Designing a nanobody against a CARDB domain-containing protein from Clostridium

The target, a CARDB domain-containing protein from Clostridium: MYVIPQVLPTIFVVNKSDQDLEDIFITIEDYRAKDPKIKKIKCGDTKTISIYNRGYAGTKALYLYHYDKNNVKHQYIIYDQMTAGYCNNIRVLITSVDKTGSLHFSVTLDYDNTRTH

The starting nanobody, with each chain numbered sequentially: EVQLVESGGGLVQPGGSLRLSCAASGFKFSNFIMAWFRQAPGKEREGVSGIITSDGSTYYADSVKGRFTISSDNAKNTVYLQMNSLRPEDTAVYYCARLYSTTYINLSARDVAYWGKGTLVTVSS

Structure prediction before any mutation:
């Protein structure tokens, strides 16, 4: 019996803000399943999450979102070229959360050398 | 590559009007929030107005409410700022911007993903 690895895009969410982050969601444009959620990211921590990105044609936007204390949705495009089967890592570095609940961040794509063959 | 090209700036007398345009390219225009910022001499860049291009929702800084109107033409990938009842304090370089957020208009310069090069508006007698 052997296991064939399933390679899905892994999103690294790095919390470099001065507060804990709660209920961080990931979704894809027109996603038809339950959106993956990271329950909590303490100050200075990194969490990872994956999302199923198959069964569609073309490219779609990948979103990160959360709700502020007034239950207002704050959604961001973190990658806008998501093809079905994309599997490279995406790193979201959150540097601050302002008084309105807006996140400030940067995004980089990470490649594992063992995956570049 | 993302490009934002402003036009329509110029010299106008107090009480006059101008219409700014921002032609956008290199991205799916209907997925983003577009905004106008301005920077007066010696001041920090400040938010003026924003629009969620997908549903037309708008936001205005208090200093321009009732005088300025933001709009978009999604077929032309263009956002507009209609500026009426202009005052000398509206003198600034006006910048088109694309925000990081797609659902919440936050007119902080830190929420801007891309800036245009700016267009000068001078309001004087």
């Amino acid at each position: 019996m052997y296991v064939i690895p399933q390679v899905l895009p892994t999103i690294f969410v790095v919390n470099k803000s001065d507060q804990d982050l709660e209920d961080i969601f990931i979704t894809i444009e027109d996603y038809r399943a339950k959106d993956p959620k990271i329950k909590k990211i303490k100050c200075g921590d990194t969490k990872t999450i994956s999302i199923y990105n198959r069964g569609y044609a073309g490219t779609k936007a990948l979103y990160l979102y959360h709700y502020d204390k007034n239950n207002v949705k704050h959604q961001y495009i973190i990658y806008d070229q998501m093809t079905a089967g994309y599997c490279n890592n995406i790193r979201v570095l959150i540097t601050s959360v302002d008084k309105t609940g807006s996140l400030h961040f940067s995004v980089t794509l990470d490649y594992d050398n063992t995956r570049t063959h | 590559e993302v490009q934002l090209v402003e036009s329509g700036g110029g010299l106008v007398q107090p009480g006059g009007s101008l219409r700014l345009s921002c032609a956008a390219s290199g991205f799916k225009f209907s997925n983003f929030i577009m905004a106008w910022f301005r920077q007066a001499p010696g001041k920090e860049r400040e938010g003026v107005s924003g629009i969620i291009t997908s549903d037309g929702s708008t936001y205005y800084a208090d200093s321009v409410k009732g005088r300025f109107t933001i709009s978009s033409d999604n077929a032309k990938n263009t956002v507009y700022l209609q500026m009426n009842s202009l005052r000398p304090e509206d003198t600034a370089v006006y910048y088109c911007a694309r925000l990081y957020s797609t659902t919440y208009i936050n007119l902080s310069a830190r929420d801007v993903a891309y800036w245009g090069k700016g267009t000068l508006v001078t309001v004087s007698s």

All structures and binding changes described here were predicted by a computational model, not measured.

The first trial combined Phe32Gln in CDR1 with Thr102Met in CDR3, and predicted affinity fell sharply. Both original binder residues had rested against the target's Ile77, and Thr102 had also hydrogen-bonded to the backbone and side chain of the target's Gln75. The variant could not be placed reliably on the target. Losing an aromatic ring or a hydroxyl could each have been costly, but their effects could not be separated.

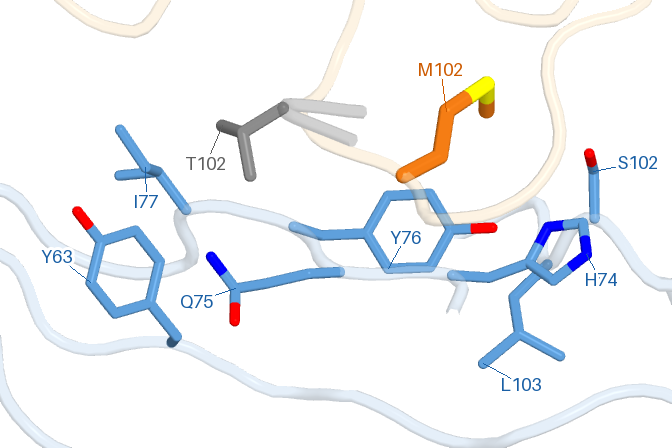
Thr102Met laid onto the earlier pose near the target's Gln75, Tyr76 and Ile77, with the old side chain gray, the new one orange and target residues blue. Throughout, dashed lines are the polar contacts of just the one model drawn; some don't hold up in repeat predictions, and the text doesn't count them.

Thr102Gln with Asn106Glu, both in CDR3, gave a poorer predicted binder, again with an uncertain pose. Binder Asn106 had hydrogen-bonded to the target's Asp98 and Ser102, so glutamate may have brought like charges together. Glutamine might also have been too long to reproduce threonine's bonds to the target's Gln75. The starting design remained the current lead.

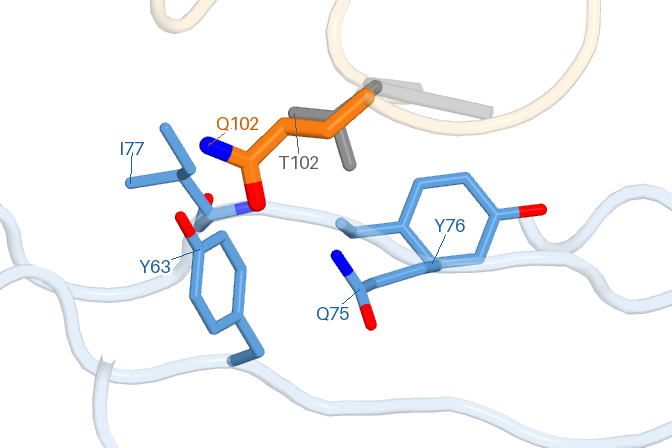
Thr102Gln laid onto the earlier pose, beside the target's Tyr63, Gln75, Tyr76 and Ile77.

Computed binding went up greatly with Asn31Leu in CDR1 and Arg110Leu in CDR3. Binder Asn31 had only grazed the target's Glu29, whereas leucine settled against both Glu29 and Ile77, plausibly burying more nonpolar surface. Binder Leu110 lay against the target's His104, as arginine had. Elsewhere, binder Gly26, Lys28 and Phe32 gained contacts with the target's Gln81, Thr59 and Asp80, respectively, while binder Ser101 and Tyr104 lost some of theirs. Neither replacement could be credited alone, and both entered the current lead.

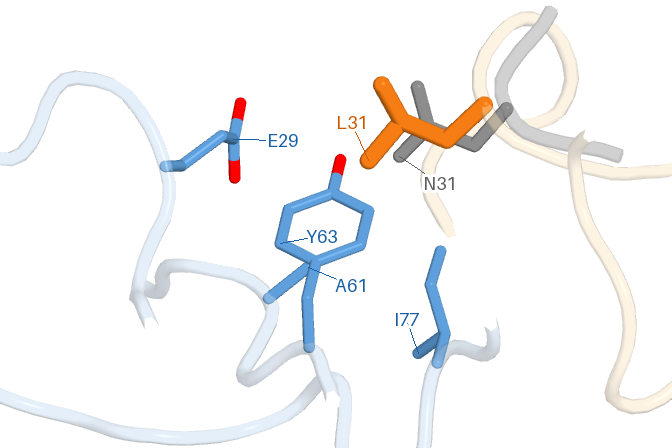
Asn31Leu among the target's Glu29, Ala61, Tyr63 and Ile77.

Asn106Ser produced a better predicted binder and was carried forward. The binder's asparagine had hydrogen-bonded to the target's Asp98, but serine made no lasting contact, and binder Leu110 slipped away from the target's His104. These losses did not explain the gain, though they suggested that the bond to Asp98 was dispensable.

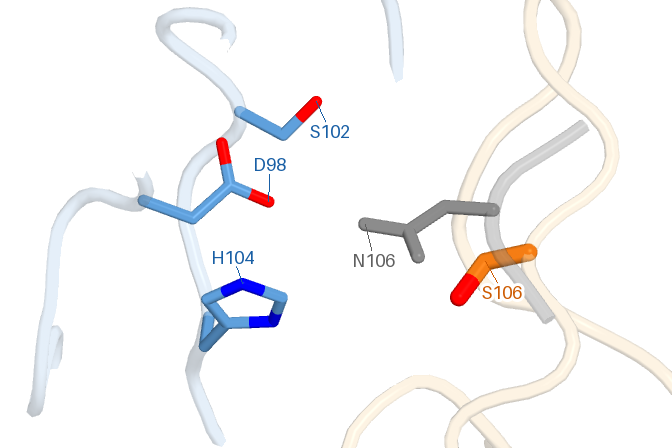
Asn106Ser with the target's Asp98, Ser102 and His104.

With Gly26Asn in CDR1, predicted affinity was essentially unchanged. The binder's hydrogen bond to the target's Gln81 came from the backbone, so asparagine could keep it, and the new side chain added no contact. The current lead retained glycine.

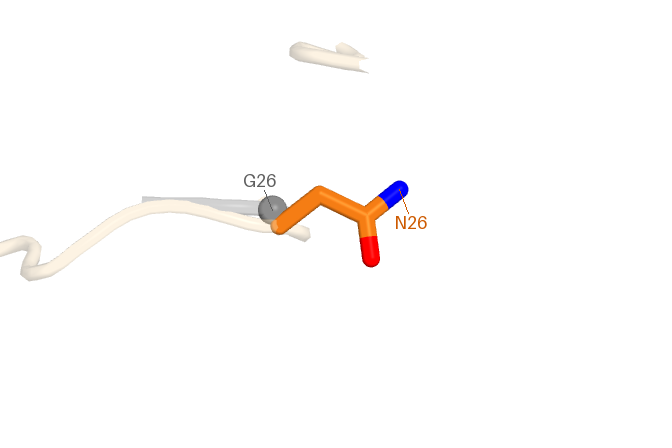
Gly26Asn, with no target residue close enough to be drawn.

Phe32Tyr was predicted to destabilize the complex severely. Binder Phe32 had lain against the target's Ile77 and Asp80, while tyrosine kept only Ile77. Binder Gly26 also lost its bond to the target's Gln81, although binder Ser101 and Tyr104 picked up contacts. Tyrosine differs only by a hydroxyl, which suggested a snug site with little room at the ring's tip.

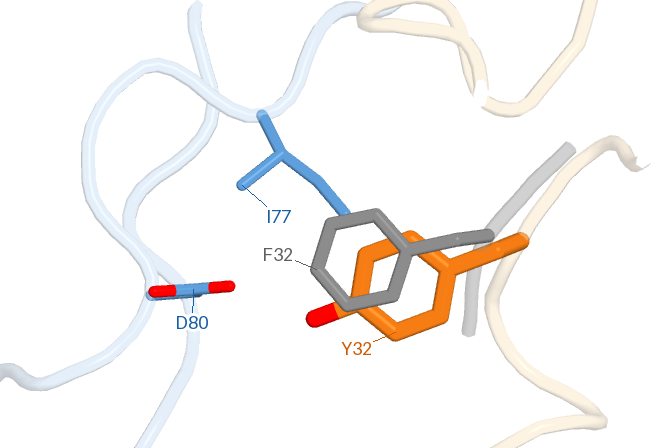
Phe32Tyr beside the target's Ile77 and Asp80.

Pairing Gly26Ser with Leu110Phe sent computed binding far down. Binder Ser26 lost the backbone bond to the target's Gln81, and binder Leu31 left the target's Ile77. In CDR3, phenylalanine reached the target's His104, which leucine had not steadily touched in the current lead, but binder Asp111 lost its hydrogen bond to that histidine. With both loops disturbed, this trial alone could not apportion the loss.

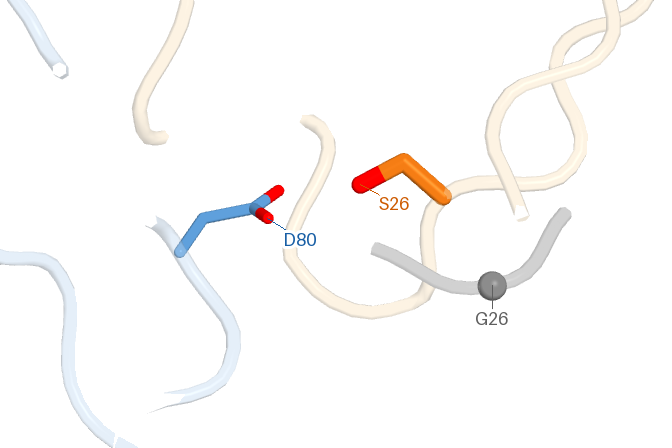
Gly26Ser near the target's Asp80.

Gly26Asp made a much poorer predicted binder. The backbone bond to the target's Gln81 survived, but binder Leu31 lost contact with the target's Ile77. Since the similarly sized asparagine had been tolerated, charge was a likely cause, perhaps through repulsion from the target's Asp80 in the same loop as Gln81.

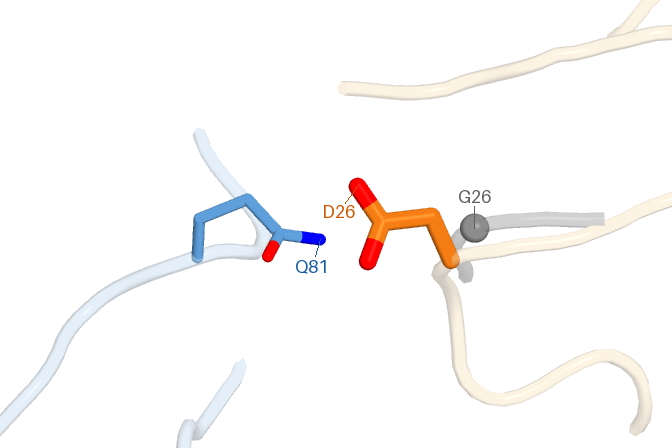
Gly26Asp beside the target's Gln81.

Predicted affinity dropped steeply with Asp111Tyr in CDR3. The binder's aspartate had hydrogen-bonded to the target's His104, and the variant had no dependable pose. A large ring may have been hard to fit where a short polar side chain had sat.

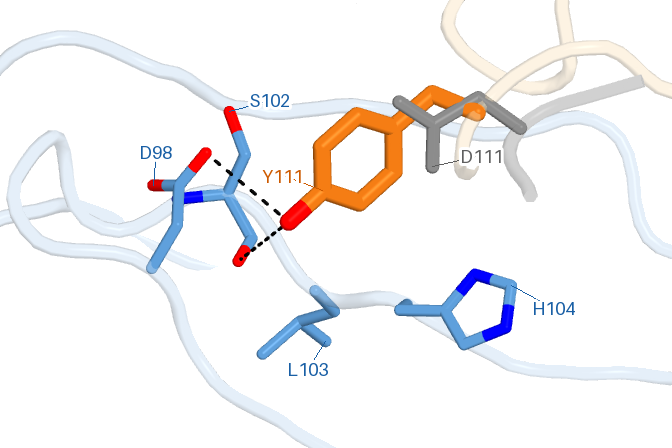
Asp111Tyr near the target's Asp98, Ser102, Leu103 and His104.

Leu31Gly was predicted to destabilize the complex greatly. Binder Leu31 had rested against the target's Ile77, and without it the model could not settle on a binding arrangement. Glycine removes the side chain and loosens the backbone, so it probably cost both nonpolar contact and some of CDR1's shape.

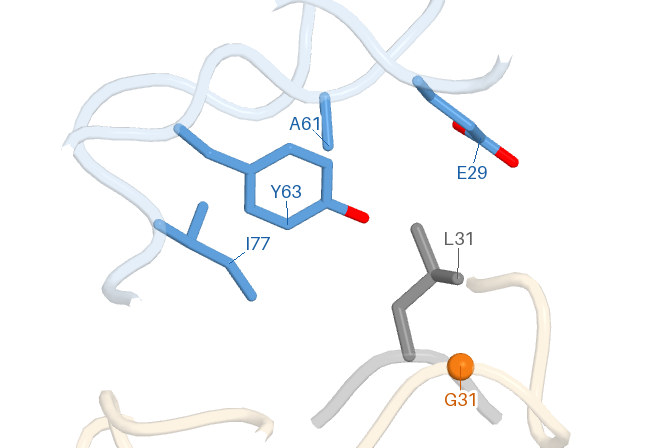
Leu31Gly among the target's Glu29, Ala61, Tyr63 and Ile77.

Leu110Phe on its own lowered computed binding. As before, the ring met the target's His104 while binder Asp111 lost its hydrogen bond there, apparently an unfavorable exchange. The decline was smaller than with the earlier pair, implying that Gly26Ser had added a cost of its own.

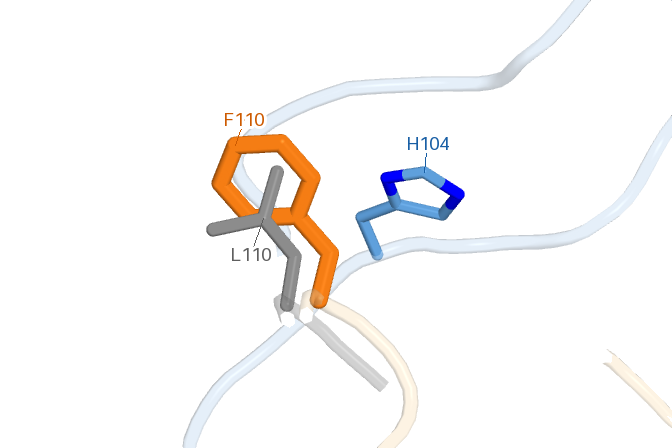
Leu110Phe next to the target's His104.

Asp111Ser yielded a poorer predicted binder. Serine only brushed the target's His104, to which aspartate had hydrogen-bonded. Binder Leu110 regained contact with that histidine, and binder Ser101 and Tyr104 added contacts too, without making up the difference. Together with the tyrosine result, this suggested that a small acidic side chain suited position 111.

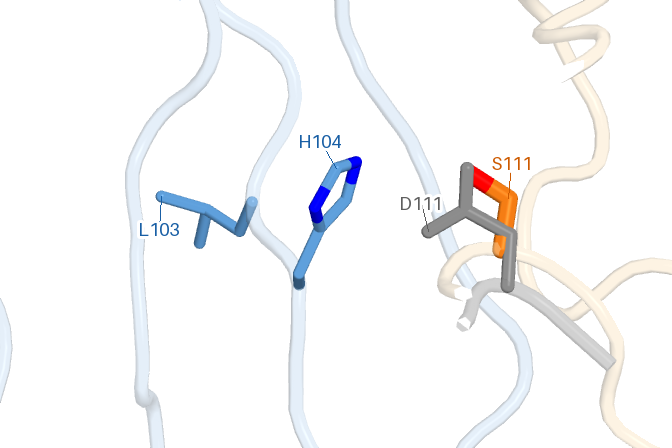
Asp111Ser beside the target's Leu103 and His104.

Ser101Tyr in CDR3 caused a large fall in predicted affinity. Binder Ser101 had sat against the target's Tyr76, and no trustworthy pose emerged for the variant. This part of the loop ran close along a target strand, where a bulky ring probably lacked room.

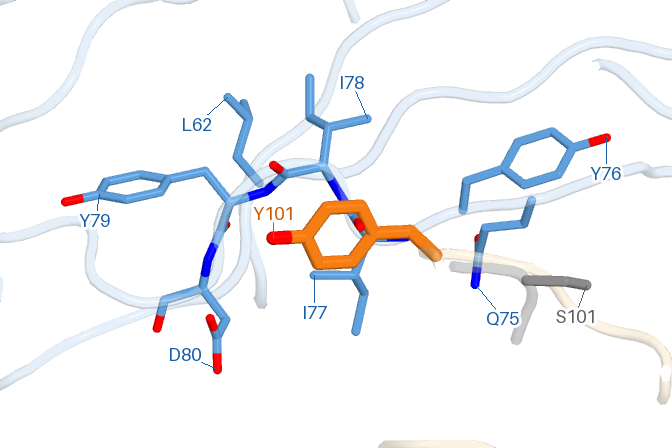
Ser101Tyr laid onto the earlier pose, near the target's Leu62 and the stretch from Gln75 to Asp80.

Thr103Leu, also in CDR3, was predicted to stabilize the complex and became part of the current lead. The binder's threonine had hydrogen-bonded to the backbone of the target's Gln75, whereas leucine lay against Lys73 and Gln75. Although these residues end in polar groups, their carbon stems offer surface that leucine can cover, which may explain the gain. Binder Leu31, Thr102 and Leu110 also gained contact with the target's Glu29, Tyr76 and His104, respectively. Binder Asp111 lost its bond to His104, so that bond was not essential in every setting.

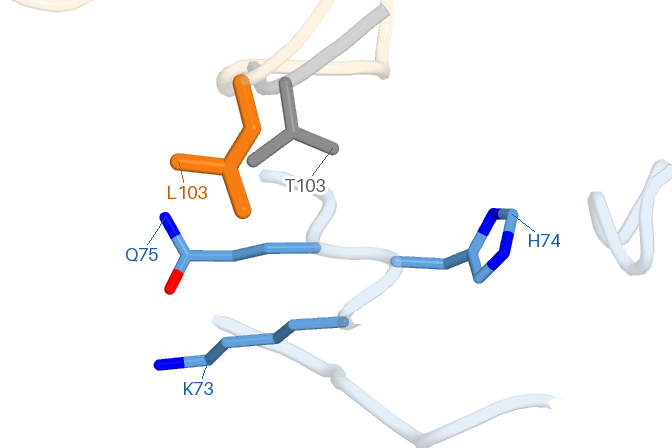
Thr103Leu with the target's Lys73, His74 and Gln75.

Computed binding went down sharply with Arg98Lys at the base of CDR3. Binder Arg98 had formed a salt bridge with the target's Asp80, and the lysine variant could not be positioned with confidence. Both residues are positive, so the result pointed to arginine's longer reach or its flat guanidinium group, which can grip a carboxylate more fully.

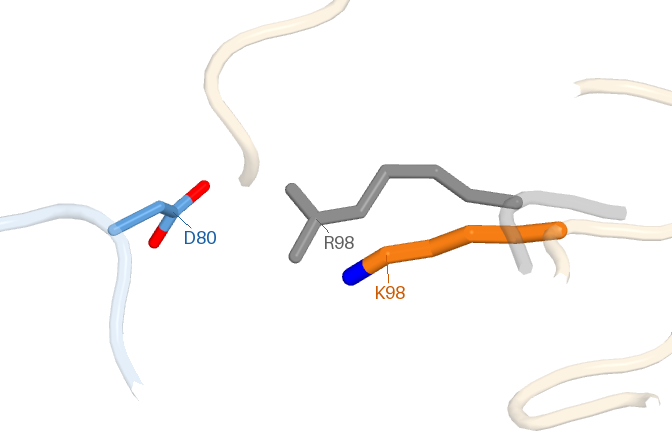
Arg98Lys beside the target's Asp80.

Leu31Thr gave a far poorer predicted binder. Leucine had lain against the target's Glu29, while the shorter threonine merely skimmed Glu29, Tyr63 and Ile77. Binder Lys28 also lost its hydrogen bond to the backbone of the target's Thr59. Like the glycine result, this suggested a need for a sizeable nonpolar side chain at position 31.

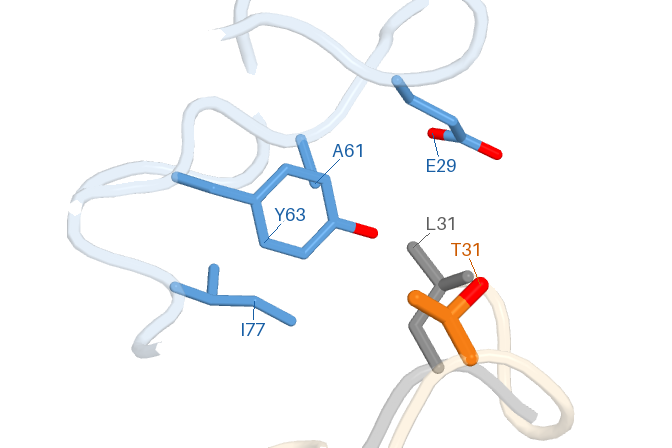
Leu31Thr among the target's Glu29, Ala61, Tyr63 and Ile77.

Tyr100Asp and Leu110Asp together in CDR3 were predicted to destabilize the complex heavily, leaving its pose unresolved. Binder Tyr100 had nestled against the target's Tyr76 and Phe105 and made a backbone-to-backbone hydrogen bond with Ile77. Binder Leu110 had touched the target's His104. Burying a charge beside these rings would probably be costly, but neither replacement was tested alone.

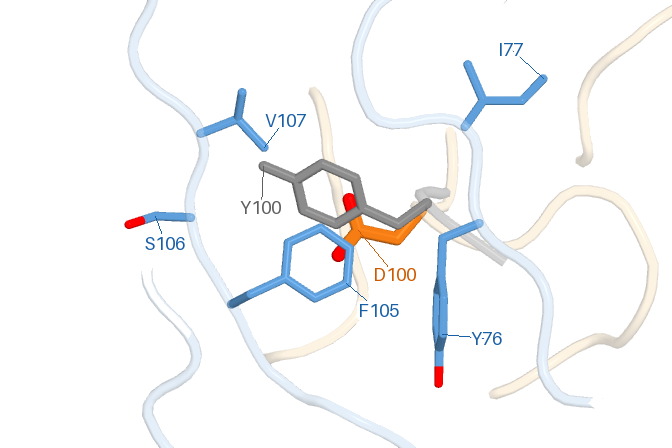
Tyr100Asp laid onto the earlier pose, near the target's Tyr76, Ile77, Phe105, Ser106 and Val107.

With Phe32Pro, predicted affinity fell a long way, and the model found no reliable pose. Proline could hardly cover the target's Ile77 and Asp80 as the binder's phenylalanine had, and its rigid backbone may have distorted CDR1.

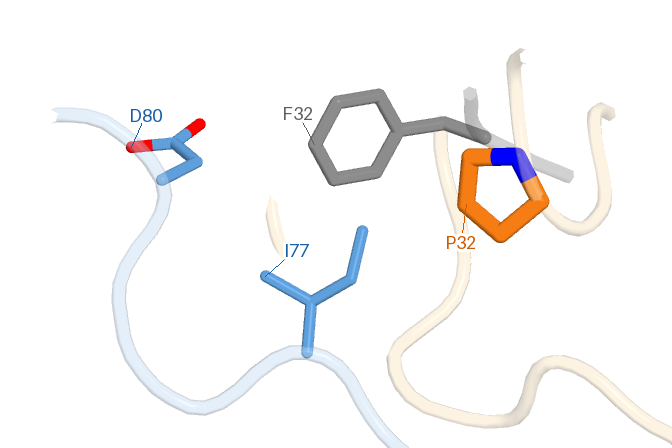
Phe32Pro beside the target's Ile77 and Asp80.

The best design overall carried Asn31Leu, Thr103Leu, Asn106Ser and Arg110Leu. It was a far better predicted binder than the start, with a confidently modelled interface.

Its sequence: EVQLVESGGGLVQPGGSLRLSCAASGFKFSLFIMAWFRQAPGKEREGVSGIITSDGSTYYADSVKGRFTISSDNAKNTVYLQMNSLRPEDTAVYYCARLYSTLYISLSALDVAYWGKGTLVTVSS

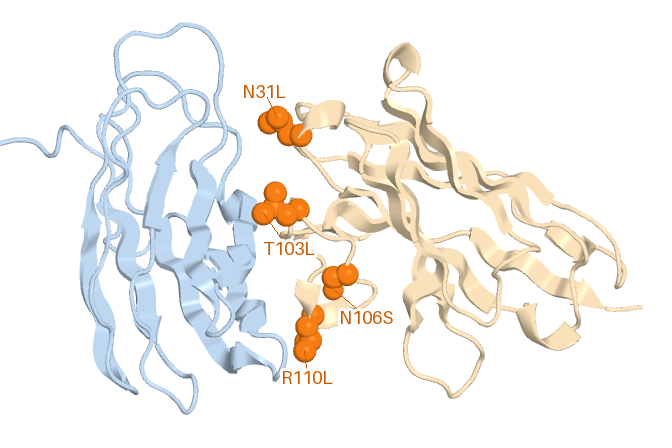
The whole final complex, with the target pale blue, the binder pale orange and the side chains that differ from the start as orange spheres.

The predictions favored a CDR3 lying along the target strand from Val72 to Ile77, held by backbone hydrogen bonds from binder Tyr100 and Thr102. The preferred binder had an aromatic ring at 100 against the target's Tyr76 and Phe105, a small residue at 101, threonine at 102 bonding to the target's Gln75, and leucine at 103 covering the target's Lys73 and Gln75. The evidence for positions 100 and 102 came only from contacts and paired replacements. Further along the binder, the model preferred serine to asparagine at 106, leucine to phenylalanine at 110 and aspartate at 111, near the target's His104.

In CDR1, the predictions favored leucine at 31 beside the target's Glu29, phenylalanine at 32 against the target's Ile77 and Asp80, and glycine or asparagine at 26, bonding through the backbone to the target's Gln81. Binder Lys28, which was never varied, and Arg98 supplied salt bridges to the target's Glu29 and Asp80, respectively. The model disfavored aspartate at 26, short side chains at 31, bulky rings at 101 and 111, proline at 32, and even the conservative replacements Phe32Tyr and Arg98Lys.